The target was subunit S of a restriction endonuclease from an unclassified Olsenella, possibly a single domain of that protein. The site was a largely helical surface rich in aromatic side chains and bordered by arginines, and the binder was a 115-residue nanobody. All structures and binding outcomes described here came from a predictive model, and none was measured.

Target sequence: MKIEDICTRICSGGTPKSGKAEYYENGTIPWLNTKEINFNRIQATETFITEEGLNNSSAKWIKPHAVIVAMYGATAGRVAVAETPLTTNQACCNLEVDETIADYRYIYYWGWYRFSVPFSLGCKG

Starting nanobody: EVQLVESGGGLVQTGDSLRLSCAASGSLSSLDLAAWFRQAPGKQRELVARVIGSRPPQYADFAKVRFTISRDTAKQTVYLQMSSLRPEDTAVYYCAVPDGDYDYWGQGTQVTVSS

Predicted complex (target, then binder):
């Protein structure tokens, strides 16, 4: 059984243009960066974006219990689980598990152990 | 209530060995998944070693020759055998066991390697 068979959606996030202050200042939408992914449960993010930031980027709402994998660079392979609705940058692979089929905690535990299956195939922004 | 307690850390010299232990003080439903992490001053916590079920253990590149993770399920204990220690191994070492709705972490044990 492939990971995509037990997920309702597999997607990356997005990064609103960093030079546009209106996409970030006074934002209330949680926006996760890969530096915050380190084998943990995400209750809050350090950074927020605005509705304009969300609407003018590939960022998108990710459901609670999504398993989030960092895809690139020094953080690659780190895993977290969303405990609240949030958005992510484009370097996150967001696995929204179909909880009618599988327990998201089992997927999260496999993320603690290196995935040997190519999960990155589904995460294109 | 489960608490993980690390022990075996200390001040050692370059080239020495240490064995770290991590014992549960309550009943875990499983010790099937276990990991060791470390955190040096000013750095993020990083994975050292992990194991799941009967699969071969996995190690960070810096650890895969010098360190060995093991478990004793009867004692609910996870071990990290460390050899050929170097000053850059200086860190607080944590064990972690995700179980049910919780990720259990120990309080850490300090390892300091002097040159």
């Amino acid at each position: 059984m492939k990971i995509e068979d037990i997920c309702t959606r597999i997607c990356s996030g997005g990064t609103p243009k960093s030079g546009k202050a209106e996409y970030y200042e006074n934002g209330t939408i949680p926006w996760l960066n890969t530096k915050e992914i380190n084998f943990n449960r995400i209750q809050a993010t350090e950074t927020f974006i605005t509705e304009e930031g969300l609407n003018n980027s590939s960022a998108k709402w990710i459901k609670p219990h999504a398993v989030i994998v960092a895809m690139y660079g020094a953080t690659a392979g780190r895993v977290a689980v969303a405990e609240t609705p949030l958005t992510t940058n484009q370097a996150c692979c967001n696995l929204e598990v179909d909880e009618t089929i599988a327990d998201y905690r089992y997927i999260y535990y496999w993320g603690w152990y290196r995935f040997s299956v190519p999960f990155s195939l589904g995460c294109k922004g | 209530e489960v608490q993980l307690v690390e022990s075996g850390g200390g001040l050692v010299q370059t080239g020495d060995s240490l064995r770290l232990s991590c014992a549960a003080s309550g009943s875990l439903s499983s010790l099937d998944l276990a990991a060791w992490f470390r955190q040096a001053p000013g750095k993020q916590r990083e994975l050292v070693a992990r194991v799941i079920g009967s699969r071969p253990p996995q190690y960070a590149d810096f650890a895969k020759v010098r360190f060995t993770i093991s478990r004793d399920t009867a004692k609910q204990t996870v071990y990290l055998q460390m050899s050929s220690l170097r000053p850059e191994d200086t860190a607080v070492y944590y064990c972690a066991v995700p179980d049910g709705d919780y990720d259990y972490w120990g309080q850490g044990t300090q390892v300091t390697v002097s040159s």

Residues were numbered sequentially along each chain, without an antibody numbering scheme. In the starting complex, binder L33, A35, F37, R50, A96, P98 and W105 surrounded target W112. The binder's CDR2 loop gathered around target Y113, while acidic residues in CDR3 paired with target R41 and R105. Each trial altered the current lead, initially the starting nanobody, and was compared with it.

Trial 1 introduced D103E in CDR3, which by the model made the nanobody far less likely to bind. Binder D103 had formed a salt bridge with target R41 and had both hydrogen-bonded to and rested against target Y108. The variant could not be placed on the target with confidence. Glutamate kept the charge but added a methylene, suggesting that the reach of the carboxylate mattered.

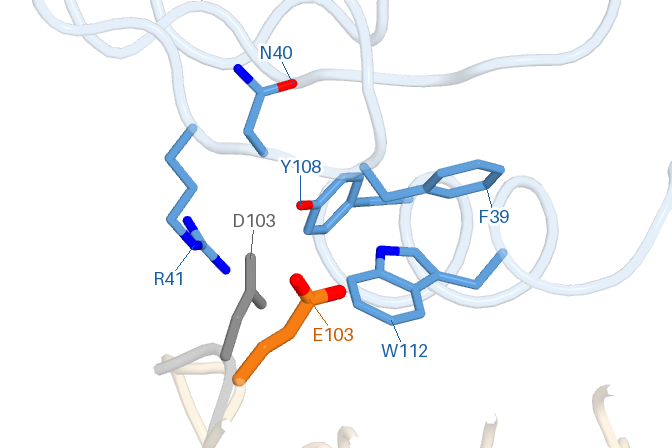
D103E laid onto the earlier design's pose near target R41, Y108 and W112, with the old side chain gray, the new one orange and target residues blue. Each close-up shows one of several predicted models, with close polar atoms joined by dashes; the text goes by what most predictions agree on, which may be fewer bonds.

Trial 2 placed D103F at the same position, and binding again became far less likely in the model. No reliable pose emerged. Phenylalanine could supply neither the salt bridge to target R41 nor the hydrogen bond to Y108. Together, the two results implied a preference for a short acidic side chain.

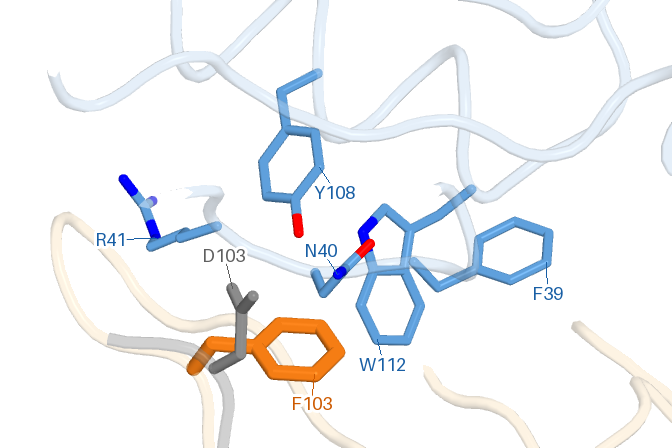
D103F laid onto the earlier design's pose, with target F39, R41, Y108 and W112.

In trial 3, R50K in CDR2 lowered the predicted likelihood of binding. Binder R50 had hydrogen-bonded to the backbone of target W112 and lain against W112, Y113 and R114, whereas the lysine variant's placement was uncertain. Positive charge alone appeared insufficient, perhaps because lysine lacks arginine's flat guanidinium group and its several hydrogen-bond donors.

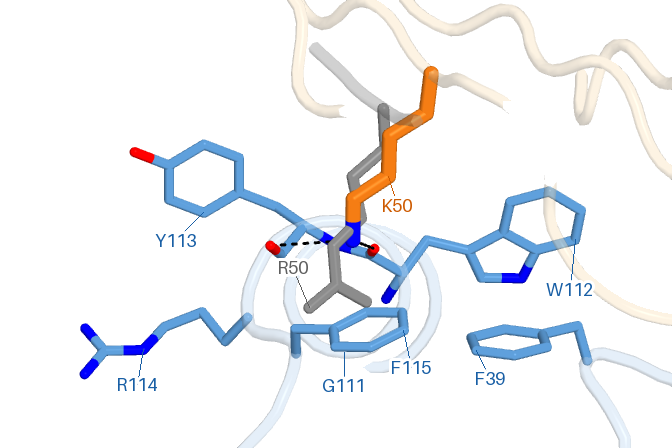
R50K in close-up, with target residues including W112, Y113 and R114.

Trial 4 tested Q58E, also in CDR2, and the model rated this variant more likely to bind. Glutamine had touched only target Y113. Glutamate retained that contact and also met target R114, forming a salt bridge. The new charge pair plausibly outweighed the loss of binder R50's packing against target W112 and R114. This variant became the current lead.

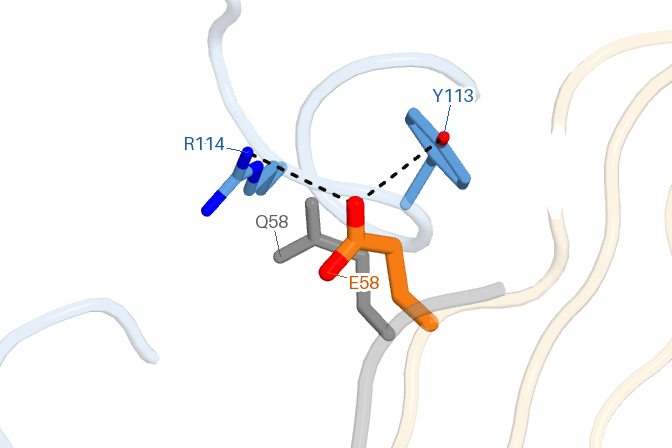
Q58E beside target Y113 and R114.

With D101T in CDR3, trial 5 produced a design predicted to be far less likely to bind. The aspartate had formed a salt bridge with target R105, which neutral threonine could not replace, and the model found no dependable pose. This second acidic anchor therefore also seemed important.

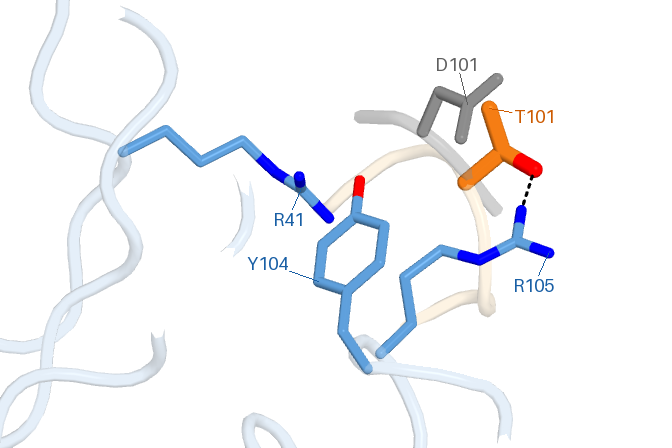
D101T shown with target R41, Y104 and R105.

Trial 6 made the CDR3 mutation A96S, and the modelled chance of binding fell sharply. Binder A96 had sat against target W112, but the serine variant had no well-defined position on the target. Although the added hydroxyl was small, it may have been poorly accommodated in the close, nonpolar surroundings of the indole ring.

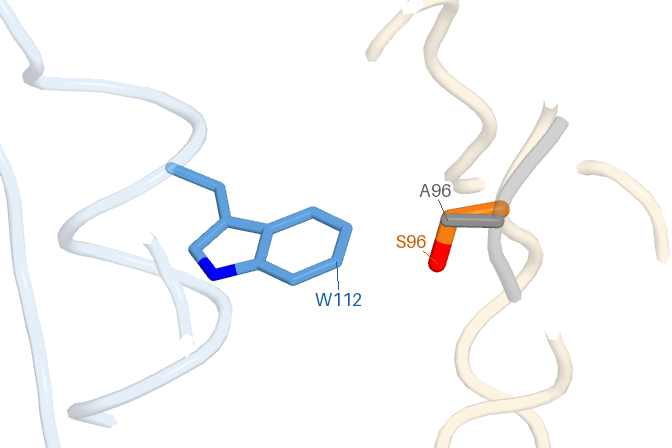
A96S next to target W112.

In trial 7, I52M in CDR2 made binding far more likely, according to the model. In the current lead, isoleucine had contacted target W110 and Y113. Methionine instead reached target Y106, Y109 and Y113, while binder R50 lost its hydrogen bond to the W112 backbone. The longer, flexible side chain presumably fitted the aromatic surface better. The new lead carried M52 and E58.

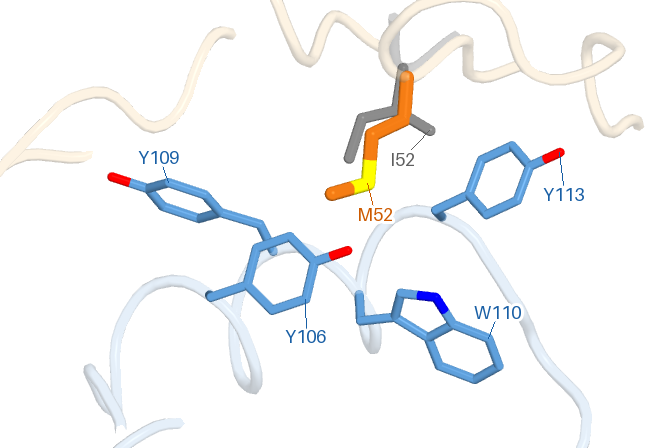
I52M among target Y106, Y109, W110 and Y113.

Trial 8 combined M52F and E58A, giving a design the model judged more likely to bind. Binder F52 kept the contacts with target Y109 and Y113 and exchanged Y106 for W110. Binder A58 still touched Y113 but gave up the salt bridge to target R114, and binder R50 regained its hydrogen bond to the W112 backbone. Packing between aromatic rings was a plausible benefit, although the two mutations' contributions could not be separated. The R114 salt bridge was evidently dispensable in this combination, and both mutations were carried forward.

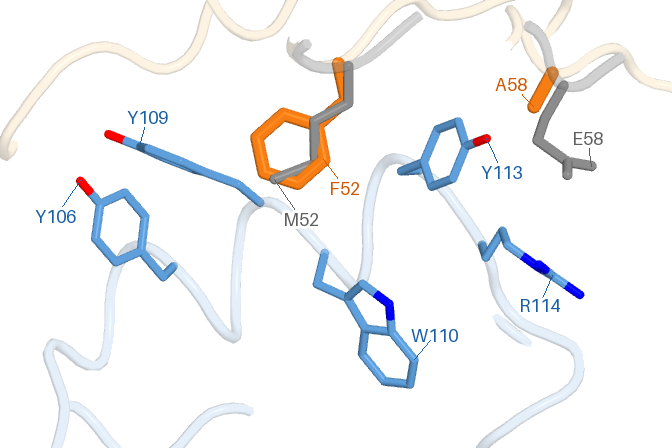
M52F and E58A, with target Y106, Y109, W110, Y113 and R114.

Trial 9 introduced F52S and left the nanobody far less likely to bind in the prediction. Of the three target rings that phenylalanine had touched, serine retained only Y113, losing Y109 and W110. A hydrogen bond gained between binder Q44 and the backbone of target K35 did not make up the difference. The small polar residue probably left too much aromatic surface uncovered.

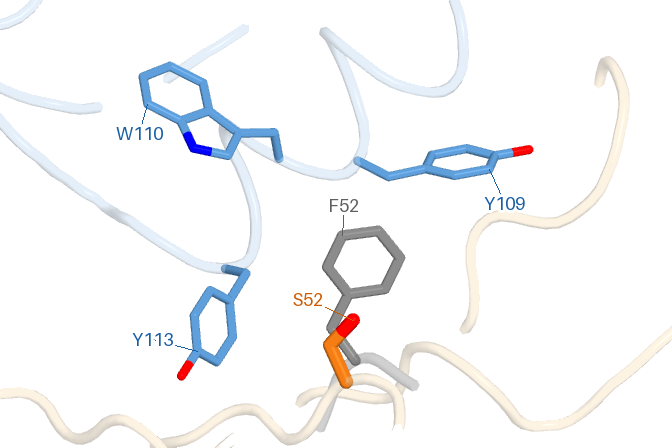
F52S facing target Y109, W110 and Y113.

For R55V in CDR2, tested in trial 10, the model indicated a lower likelihood of binding. Arginine and valine both lay against target Y113, so the contacts did not explain the decline.

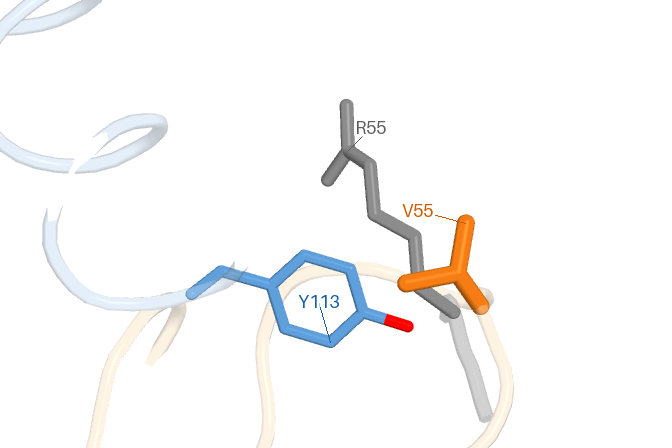
R55V alongside target Y113.

Trial 11 tested R50V, which the model found far less likely to bind. Binder R50 had hydrogen-bonded to the backbones of target W112 and Y113 and leaned on Y113, whereas valine made no lasting contact. The pose shifted, separating binder F52 from target Y109 and breaking the backbone hydrogen bonds from binder G100 and D101 to target R41. Taken with R50K, this suggested that arginine helped to orient the whole nanobody.

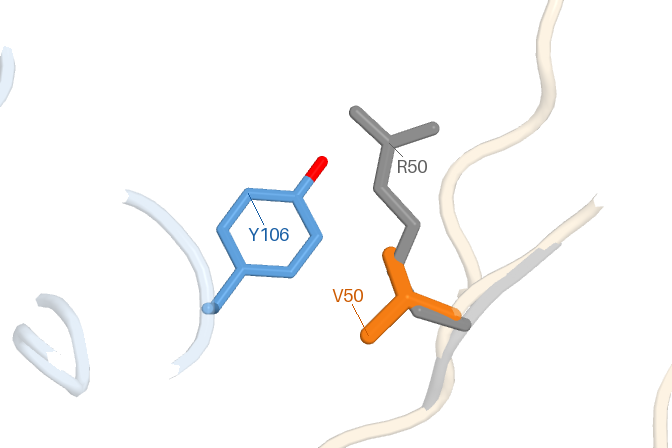
R50V with target Y106, the old binder being laid onto the new pose.

Trial 12 paired L33V in CDR1 with Y102W in CDR3, and predicted binding became much less likely. Binder L33 had spanned target Y109 and W112, while binder Y102 had only grazed target R41. The variant yielded no trustworthy pose. Shortening the leucine may have loosened a central contact, but the bulkier tryptophan could also have been responsible.

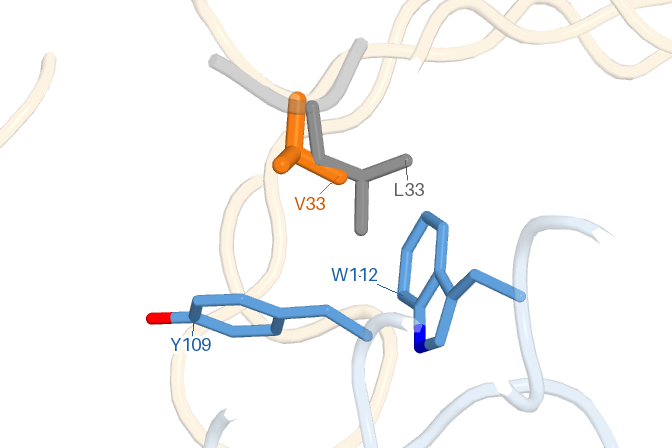
L33V laid onto the earlier design's pose, with target Y109 and W112.

In trial 13, F52I restored the starting residue, and the model considered the result far less likely to bind. Like serine, isoleucine kept target Y113 but lost Y109 and W110, and the hydrogen bond from binder Q44 to the target K35 backbone reappeared. This single change isolated the advantage of phenylalanine over isoleucine. Hydrophobicity alone seemed inadequate without the reach to cover several rings.

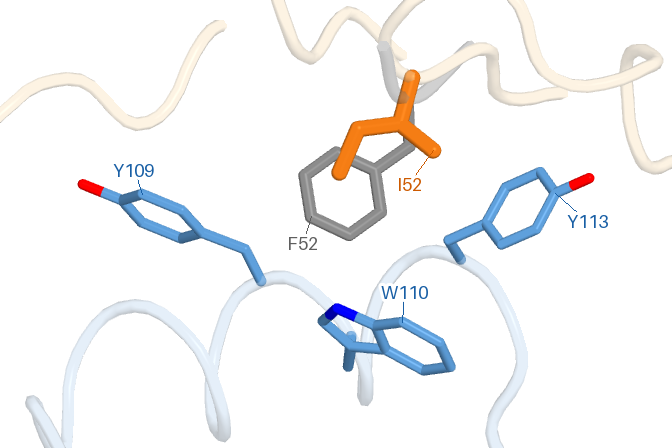
F52I shown against target Y109, W110 and Y113.

Trial 14 combined P56A and A58Q in CDR2, and the design was less likely to bind by the model. Binder A56 preserved proline's backbone hydrogen bond to target Y113, while binder Q58 kept its packing on Y113 and added a hydrogen bond to it. The contacts thus gave no reason for the decline. Losing proline may have made the loop more flexible, but neither mutation was tested alone in this lead.

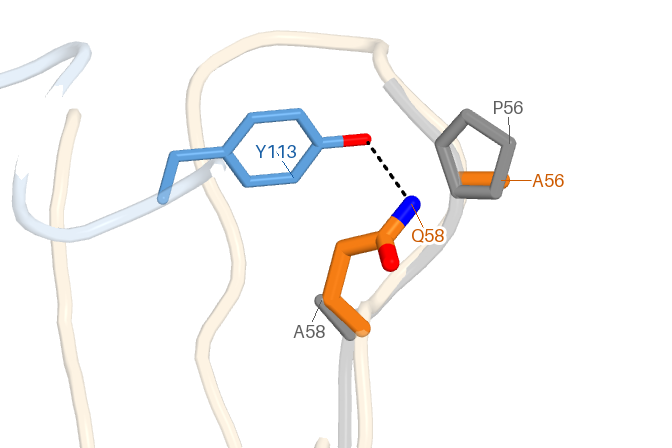
A58Q and P56A around target Y113.

Trial 15 brought F52I together with A96E, and the computed likelihood of binding dropped steeply. The nanobody adopted a different pose, in which binder I52 touched target W61 instead of Y109, W110 and Y113. Binder E96 made no persistent contact, where alanine had met target W112. A larger, charged residue probably fitted poorly there, although F52I had already caused a large decline by itself.

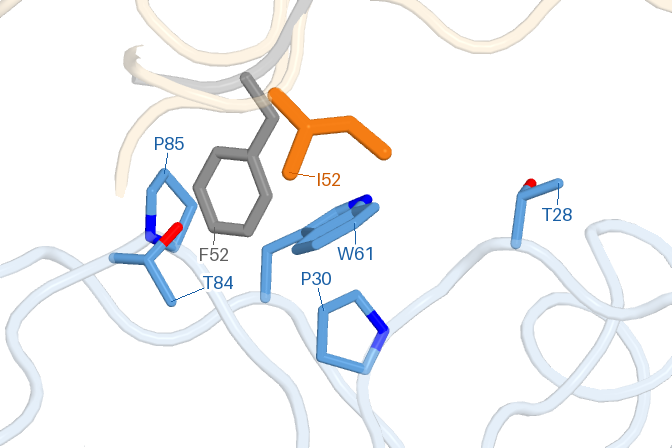
F52I near target P30, W61 and P85, with the old binder laid onto the new pose.

In trial 16, G100Y in CDR3 left the design about as likely to bind as before, by the model. Tyrosine preserved glycine's backbone hydrogen bonds to target R41 and Y109 and added packing against target R105. The position appeared to contribute mainly through its backbone, and the current lead was retained.

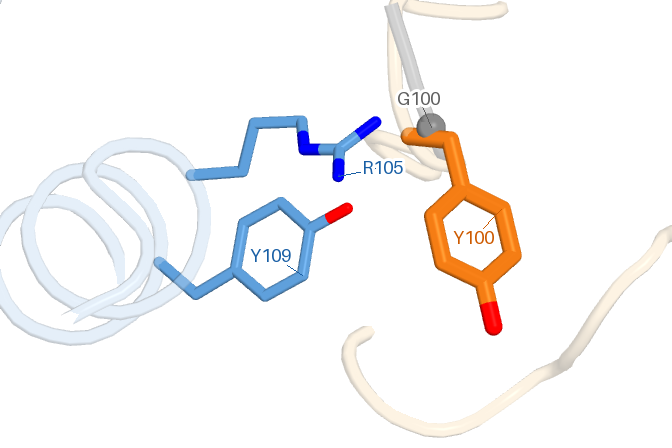
G100Y with target R105 and Y109.

The best design overall was the one from trial 8, which differed from the start by I52F and Q58A. The model placed it confidently and rated it far more likely to bind than the starting nanobody.

Final nanobody: EVQLVESGGGLVQTGDSLRLSCAASGSLSSLDLAAWFRQAPGKQRELVARVFGSRPPAYADFAKVRFTISRDTAKQTVYLQMSSLRPEDTAVYYCAVPDGDYDYWGQGTQVTVSS

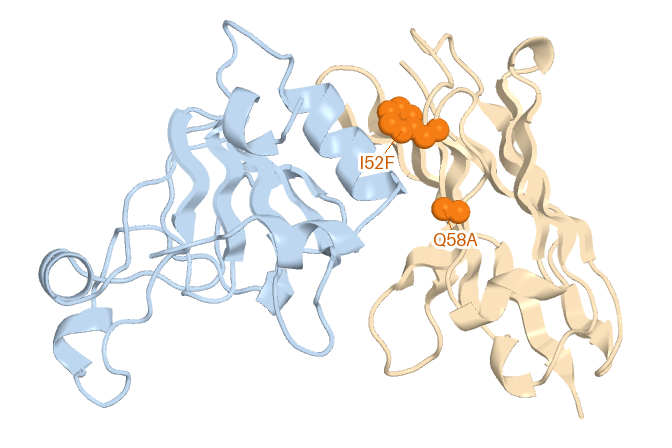
The whole final complex, with the target pale blue, the binder pale orange and side chains that differ from the start as orange spheres.

The predictions favored a binder that covered the target's aromatic helix and paired with the arginines beside it. Target W112 was enclosed by nonpolar contacts from binder L33, A35, F37, A96, P98 and W105, with alanine preferred to serine at 96. Target Y109, W110 and Y113 suited a large hydrophobic residue at binder position 52, which was phenylalanine in the best design. Arginine was favored at binder position 50, where it hydrogen-bonded to the target backbone, and was preferred to valine at 55. Binder D101 and D103 supplied short acidic partners for target R105 and R41, respectively. Alanine sufficed at binder position 58 alongside F52, and position 100 tolerated tyrosine. The predictions argued against removing either aspartate's charge, lengthening D103, replacing R50, adding polarity at 96, or placing a small or β-branched residue at 52.